The starting design is a 66-residue helical minibinder set against a bacterial MoaD/ThiS family protein.

Target: MKVINLQIKFVGIPLKNVKKKDYFLTIKTNQENITLKDVLQALSEKGIYVDLNLPGILVLINGINYQFLGGLHSEIKNGALLVITTFAGGG

Starting binder: SPYNYSDEDLLDAKLGFAQIVLAQQPGFTLADAVRILREIVKRYRDEVLKMSPKEYEDFVRRYAAQ

In silico complex, binder last:
Amino acid sequence: MKVINLQIKFVGIPLKNVKKKDYFLTIKTNQENITLKDVLQALSEKGIYVDLNLPGILVLINGINYQFLGGLHSEIKNGALLVITTFAGGG
Amino acid sequence: SPYNYSDEDLLDAKLGFAQIVLAQQPGFTLADAVRILREIVKRYRDEVLKMSPKEYEDFVRRYAAQ
Repeated sequence: MKVINLQIKFVGIPLKNVKKKDYFLTIKTNQENITLKDVLQALSEKGIYVDLNLPGILVLINGINYQFLGGLHSEIKNGALLVITTFAGGG
Repeated sequence: SPYNYSDEDLLDAKLGFAQIVLAQQPGFTLADAVRILREIVKRYRDEVLKMSPKEYEDFVRRYAAQ
């Protein structure tokens, strides 16, 4: 059992169950590696639904666009910062 | 969104967008794109924060074409 702590910033995304731009997520797991898909699943279990098909959506993992890493299979390490934004046009 | 975004939050999002634009340029690796963008933000922070999305996209493309 290990504990993964994440900070997630929501920029330009109106989510009903997210009252603040900064969301702190704790995942307790027996898995050796956690992916972005696992993080999105954990968010959904807390009522936070992120639609990656939303036009202009970007996910940054420690500042790097997830599409340049492994997409949904991108590894998420303890202490990661995720930025989830619809800032596709530069803001 | 009605959240109170800091300048750093807005810059983070602009950094993400520009990665896609710069990665389209011949010869740029992702690491080079991120490094160059950080240089742009360091030198043009106040200007970047004032730019509209269209102005920022045009700025990034023009910088990449130099």

The binder's first helix lies across the target's strands, with Asp9 and Asp12 forming salt bridges to target Lys9 and Gln19 hydrogen-bonding to the backbone of target Gly63 and Asn65. Tyr3 and Tyr5, in the opening loop, rest near target Lys21. The second helix meets target Ile64 and Phe68, and the third reaches target Gly91.

Every structure and binding outcome here comes from computation, with no experiment behind it. All mutations are in the binder, and each design is compared with the parent sequence, the best one so far.

## Design 1: Phe17

Phe17→Leu is predicted to impair binding. The first-helix phenylalanine only grazes target Leu58 and Phe87, and with leucine no reliable complex emerges. The ring may matter more than those light contacts suggest.

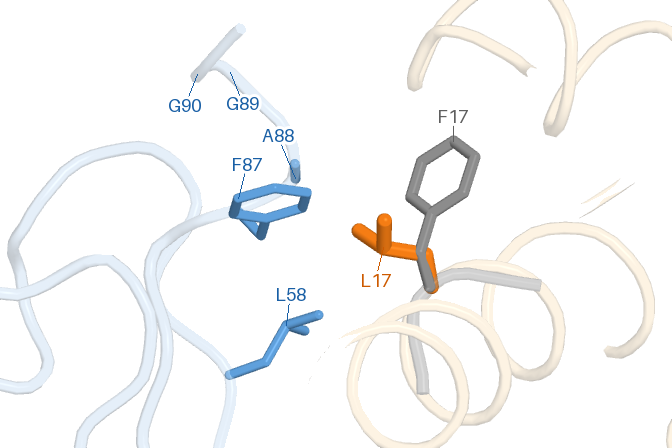
Phe17→Leu near target Leu58 and Phe87, with the old side chain gray, the new one orange and target residues blue. Each close-up shows one of several predicted models, with close polar atoms joined by dashes; a bond that most other predictions lack is treated as absent in the text.

## Design 2: Ala13, Lys14, Leu30

With Ala13→Ile, Lys14→Ile and Leu30→Lys, predicted affinity is lower. In the parent, first-helix Ala13 and Lys14 lie against target Thr85 and Phe87, while second-helix Leu30 meets target Ile64 and Phe68. The variant's placement is uncertain, and no mutation can be singled out.

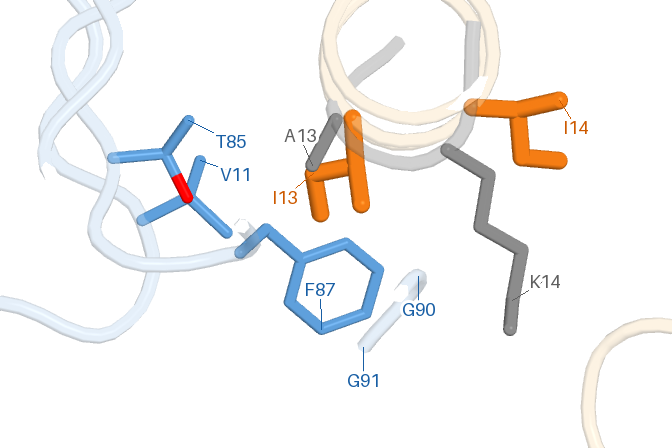
Ala13→Ile and Lys14→Ile, overlaid on the parent's pose, near target Thr85 and Phe87.

## Design 3: Ser1, Phe17, Val34

Ser1→Ala, Phe17→Tyr and Val34→Ile together lower predicted affinity. Terminal Ser1 has no lasting contact, Phe17 skims target Leu58 and Phe87, and second-helix Val34 brushes target Ile64. With no dependable model of the variant, these sparse contacts leave the loss unexplained.

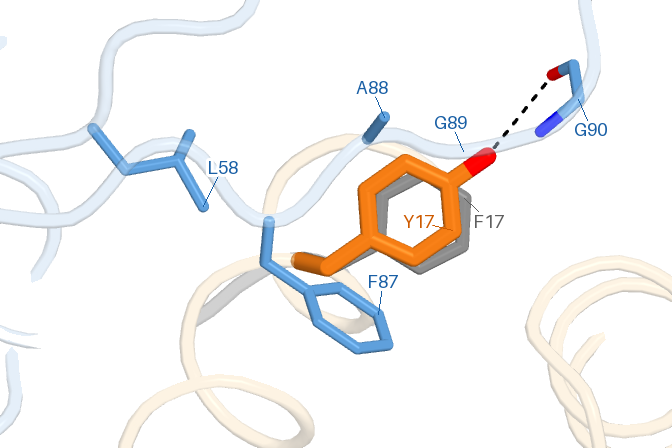
Phe17→Tyr near target Leu58 and Phe87.

## Design 4: Asp12

Asp12→Tyr is predicted to improve binding. The first-helix aspartate pairs with target Lys9 and touches Val83. Tyrosine gives up that salt bridge but spreads over target Gly63, Leu81 and Val83, suggesting that covering this nonpolar patch is worth more than the charge pair. The gain comes even though binder Ala13 leaves target Thr85 and Asp9 nears the like-charged target Asp22. This becomes the parent sequence.

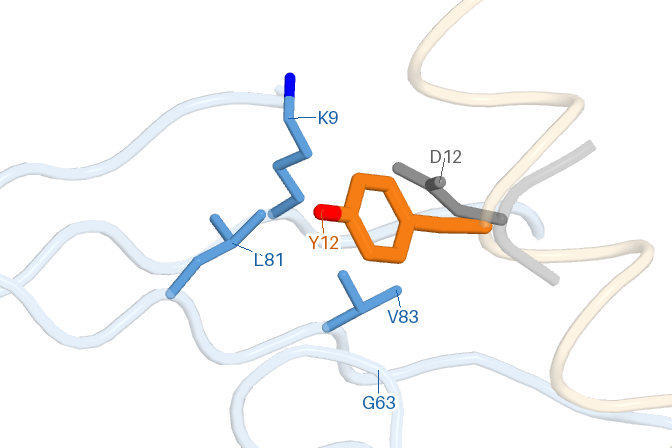
Asp12→Tyr among target Lys9, Gly63, Leu81 and Val83.

## Design 5: Lys14, Phe17

Predicted affinity falls steeply with Lys14→Leu and Phe17→Tyr. In the parent's first helix, Lys14 just reaches target Gly91 and Phe17 rests on target Phe87. The variant cannot be placed reliably, so the cause stays open.

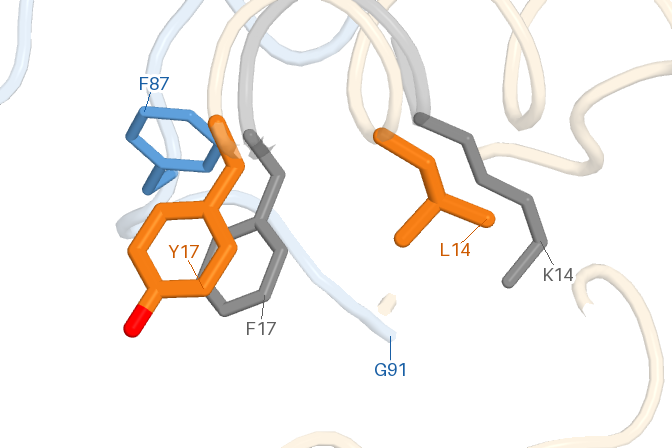
Phe17→Tyr and Lys14→Leu near target Phe87 and Gly91.

## Design 6: Ser6, Gly16, Leu37

Ser6→Ala, Gly16→Leu and Leu37→Tyr are predicted to impair binding severely. The original residues touch the target only lightly: loop Ser6 at Lys21, first-helix Gly16 at Leu58 and Leu60, and second-helix Leu37 at Gly63 and Ile64. No trustworthy complex results, perhaps because larger side chains crowd a close approach.

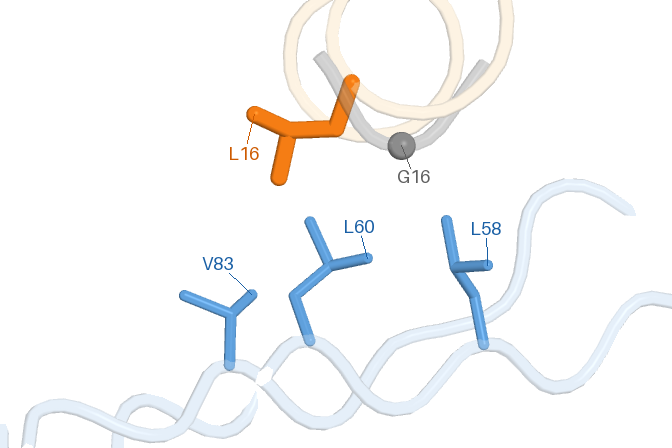
Gly16→Leu facing target Leu58, Leu60 and Val83.

## Design 7: Leu30, Leu37, Pro53

With Leu30→Lys, Leu37→Ala and Pro53→Trp, predicted affinity is much higher. In the third helix, tryptophan lies against target Phe87, where proline met Gly91. Lys30 keeps leucine's contact with target Phe68, plausibly through its hydrocarbon stem, while Ala37 withdraws from the target. Binder Val34 also gains target Phe68, Tyr12 trades target Gly63 for Lys9, and Asp9 meets target Val11 and moves away from Asp22.

The new aromatic pairing is an attractive explanation, but the three mutations share the credit. All pass into the parent sequence.

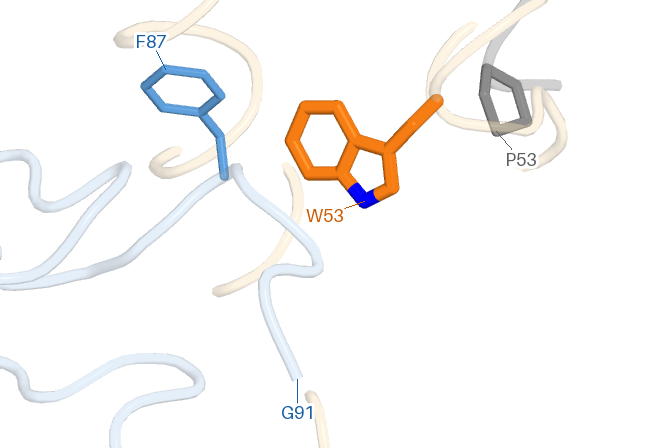
Pro53→Trp near target Phe87 and Gly91.

## Design 8: Ala23

Ala23→Gln leaves predicted affinity about the same. Both side chains reach from the first helix to target Phe68, so the longer, polar one seems tolerated without adding anything. The parent keeps alanine.

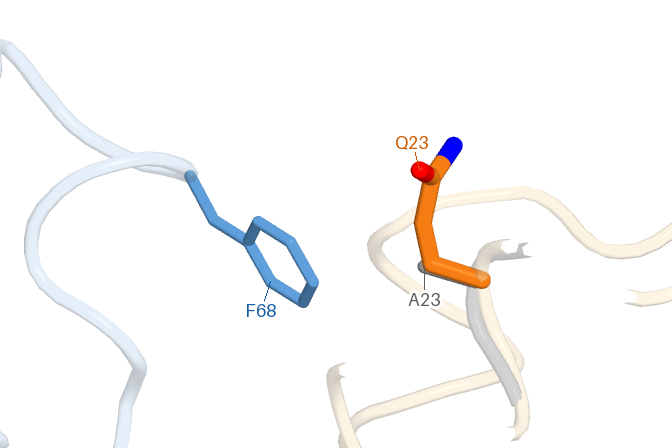
Ala23→Gln beside target Phe68.

## Design 9: Ala33, Arg38

The second-helix pair Ala33→Val and Arg38→Leu makes little difference to predicted binding. Valine sits more firmly on target Phe68, but leucine loses arginine's hydrogen bond to the backbone of target Asn62. Binder Tyr12 and Trp53 also leave target Lys9 and Phe87, respectively. Gains and losses may cancel, and the parent stands.

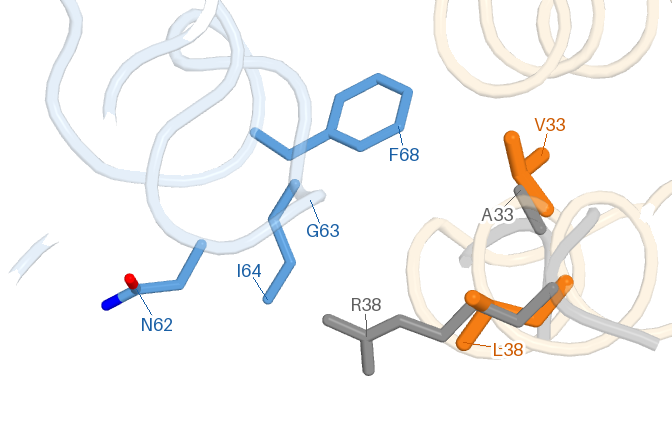
Arg38→Leu and Ala33→Val near target Asn62, Ile64 and Phe68.

## Design 10: Tyr5, Asp9, Lys30

Tyr5→Leu, Asp9→Asn and Lys30→Met reduce predicted affinity. Loop Leu5 keeps target Val11 but loses Gly12, and Met30 stays on target Phe68. In the first helix, neutral Asn9 still touches target Val11 but forfeits the salt bridges to Lys9 and Lys21, a likely cost. A backbone hydrogen bond from binder Asn4 to target Lys21 also disappears.

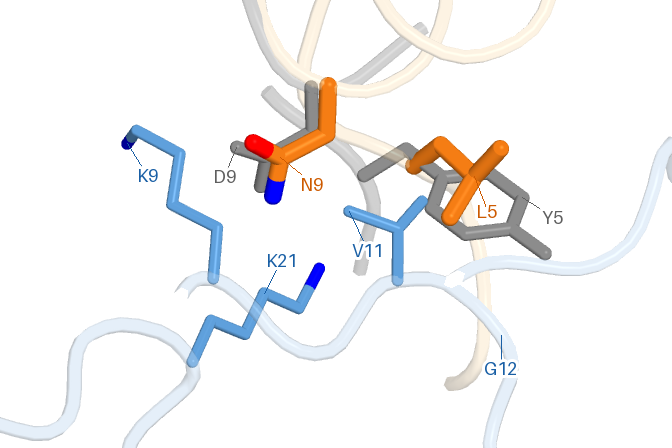
Asp9→Asn and Tyr5→Leu among target Lys9, Val11, Gly12 and Lys21.

## Design 11: Gln19, Lys30

Gln19→Arg with Lys30→Asn is predicted to impair binding greatly. Both original residues touch target Phe68, and the first-helix glutamine also bonds to the backbone of target Gly63 and Asn65. The variant's position is unresolved, but long, charged arginine may be unable to copy the amide's geometry.

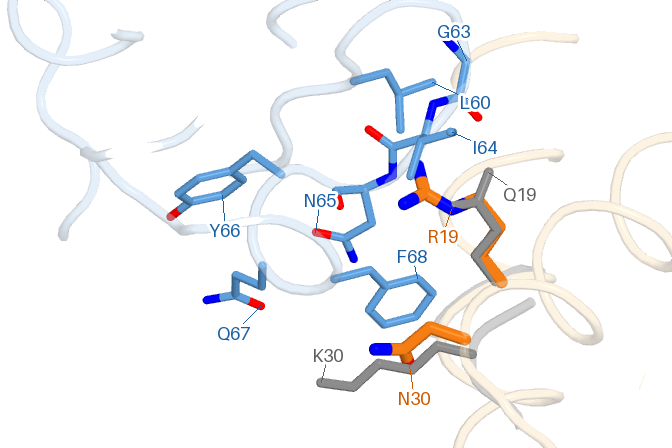
Gln19→Arg and Lys30→Asn, overlaid on the parent's pose, near target Gly63, Asn65 and Phe68.

## Design 12: Tyr12, Ala13, Ala33

Predicted affinity is lower with Tyr12→Leu, Ala13→Met and Ala33→Trp. Leu12 retains target Lys9 and Val83 but misses Leu81. Met13 presses on target Val11 and Thr85, and Trp33 on Phe68, both making fuller contact than alanine did. That added bulk may not make up for tyrosine's reach and the lost backbone bond from binder Asn4 to target Lys21.

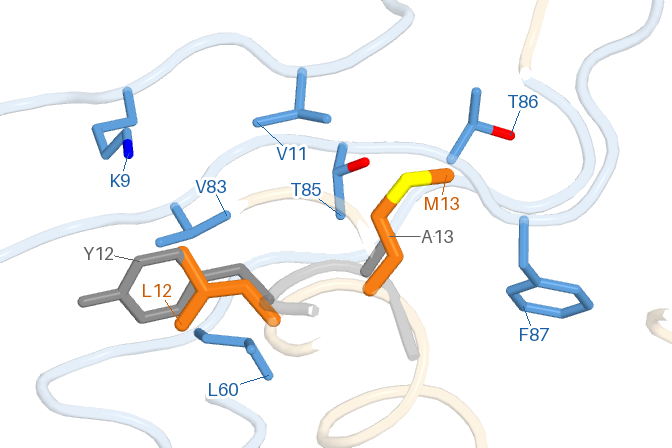
Tyr12→Leu and Ala13→Met near target Lys9, Val11, Val83 and Thr85.

## Design 13: Asp9, Leu15, Arg38

Asp9→Thr, Leu15→Phe and Arg38→Ser bring a large drop in predicted affinity. They remove the charge that pairs with target Lys9 and Lys21, enlarge a first-helix residue lying on target Gly63, and shorten the side chain that bonds to target Asn62. Any could contribute, and no convincing complex is available to decide.

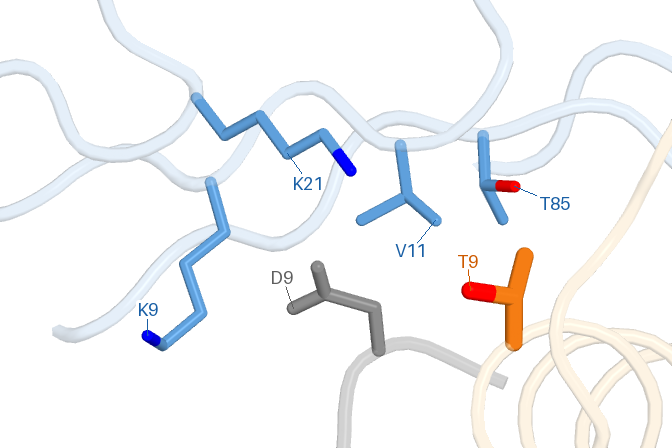
Asp9→Thr near target Lys9, Val11 and Lys21.

## Design 14: Asp9, Gln19

Asp9→Asn and Gln19→Glu are predicted to impair binding. Asn9 again lacks the salt bridges to the target's lysines. Glu19 keeps target Phe68 and the Asn65 hydrogen bond but loses the one to Gly63, probably because a carboxylate cannot donate to a backbone carbonyl. The binder's opening loop loosens too, with Asn4 leaving target Lys21 and Tyr5 leaving target Val11 and Gly12.

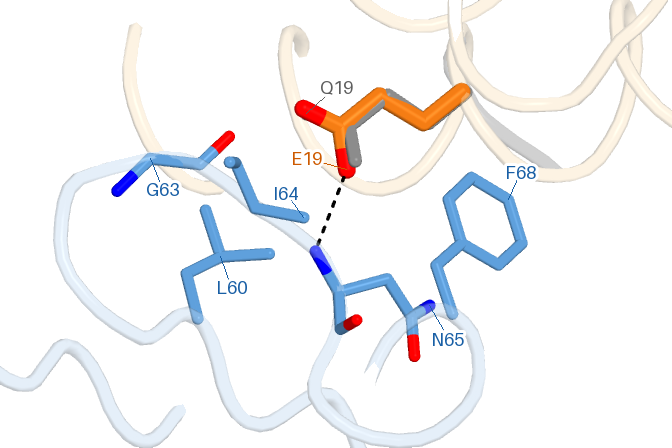
Gln19→Glu near target Gly63, Asn65 and Phe68.

## Design 15: Ser6, Gly16, Gln19

With Ser6→Asp, Gly16→Val and Gln19→Trp, predicted affinity is far lower. Ser6 only skims target Lys21. Branched valine may crowd target Leu58 and Leu60, and tryptophan removes the amide that bonds to target Gly63 and Asn65. Both explanations are tentative, since the variant has no reliable placement.

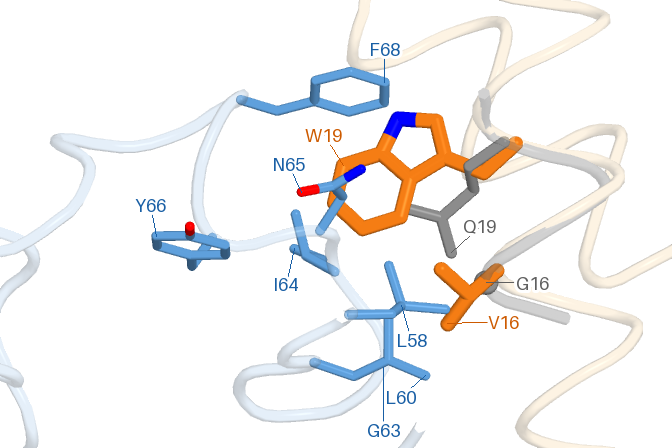
Gln19→Trp and Gly16→Val, overlaid on the parent's pose, near target Leu58, Leu60, Gly63 and Asn65.

## Design 16: Ser6, Gly16, Ala23

Ser6→Asn, Gly16→Gln and Ala23→Ile sharply reduce predicted affinity. Asn6 still grazes target Lys21, and Ile23 stays on target Phe68. Gln16 goes well beyond glycine, contacting target Leu58, Val59 and Leu60 and hydrogen-bonding to the Val59 backbone. The added contacts do not explain the loss, though burying a polar amide among nonpolar side chains could be costly.

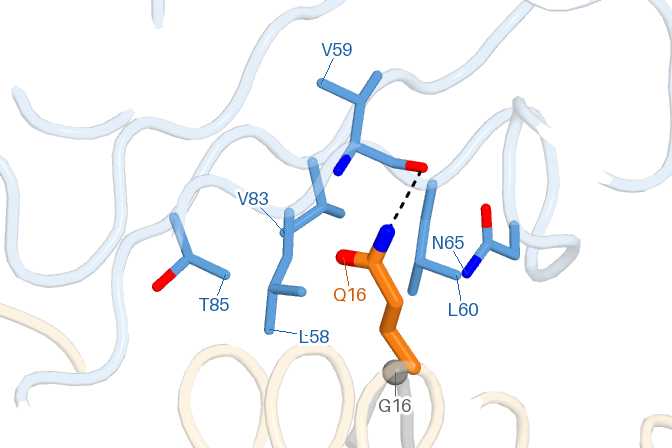
Gly16→Gln against target Leu58, Val59 and Leu60.

## Design 17: Ser6, Gln19, Trp53

Ser6→Phe, Gln19→Arg and Trp53→Tyr are predicted to impair binding heavily. They add bulk near target Lys21, replace the amide that bonds to target Gly63 and Asn65, and shrink the ring on target Phe87. The complex is again uncertain. Arg19 also appears in design 11, making it a suspect, though it is never tested alone.

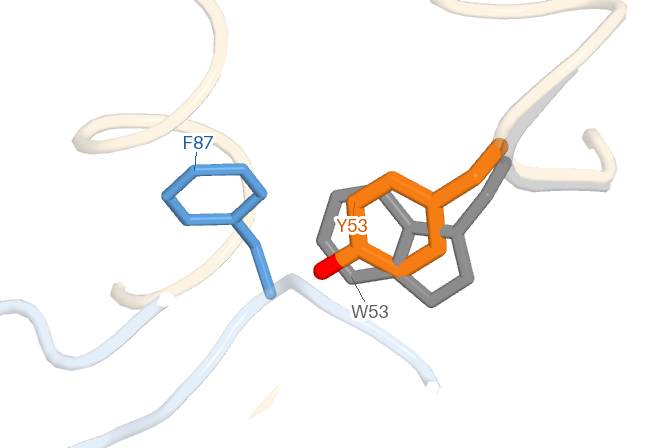
Trp53→Tyr, overlaid on the parent's pose, beside target Phe87.

## Design 18: Phe17, Ile20

Predicted affinity is higher with Phe17→Tyr and Ile20→Val, both in the first helix. Tyr17 keeps the contact with target Phe87, while the smaller Val20 leaves that ring and brushes target Leu58 and Asn65. Binder Tyr5 regains target Lys21, although Asp9 again nears target Asp22. Tyr17 also occurs in designs 3 and 5, so its value may depend on its neighbors, with valine perhaps making room. Both mutations are kept.

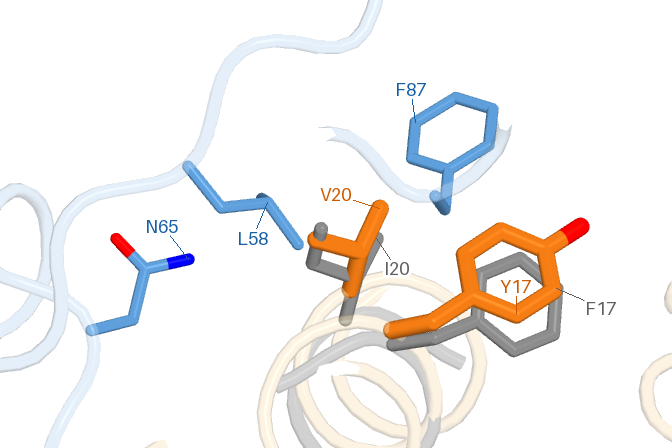
Ile20→Val and Phe17→Tyr near target Leu58, Asn65 and Phe87.

## The final design

Design 18 is the best overall, with a confidently modelled interface and much higher predicted affinity than the start. It carries Asp12→Tyr, Phe17→Tyr, Ile20→Val, Leu30→Lys, Leu37→Ala and Pro53→Trp.

Final binder: SPYNYSDEDLLYAKLGYAQVVLAQQPGFTKADAVRIAREIVKRYRDEVLKMSWKEYEDFVRRYAAQ

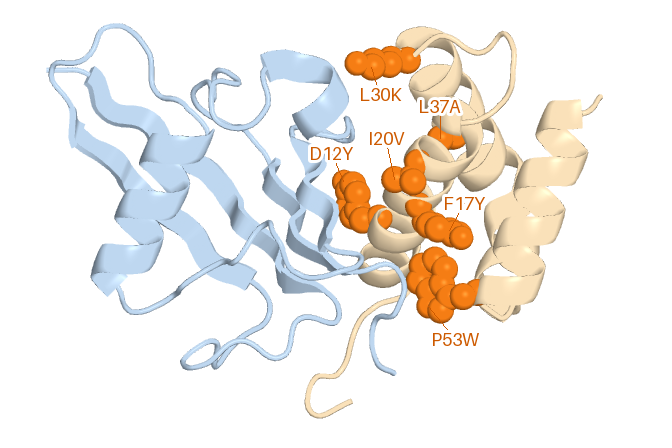
The final complex, with the target pale blue, the binder pale orange and side chains that differ from the start as orange spheres.

## What the target wants

The predictions favor aromatic side chains on the target's nonpolar patches: tyrosine at binder position 12 over Leu81 and Val83, and rings at 17 and 53 against Phe87. Only the gain at 12 is isolated by a single mutation. Target Phe68 is surrounded by binder positions 19, 23, 30, 33 and 34, and added bulk at 23 or 33 brings no evident benefit.

They also favor keeping the polar anchors: Asp9 between target Lys9 and Lys21, and Gln19 on the backbone of target Gly63 and Asn65. Binder Tyr3 and Tyr5 add backbone hydrogen bonds to target Val18 and Gly12.

The changes to avoid are removing the charge at 9, replacing the amide at 19, putting leucine at 17 and enlarging Gly16. Apart from Leu17, these warnings rest on combined mutations, and every Gly16 variant also alters Ser6, so the safer reading of the predictions is to keep both residues small.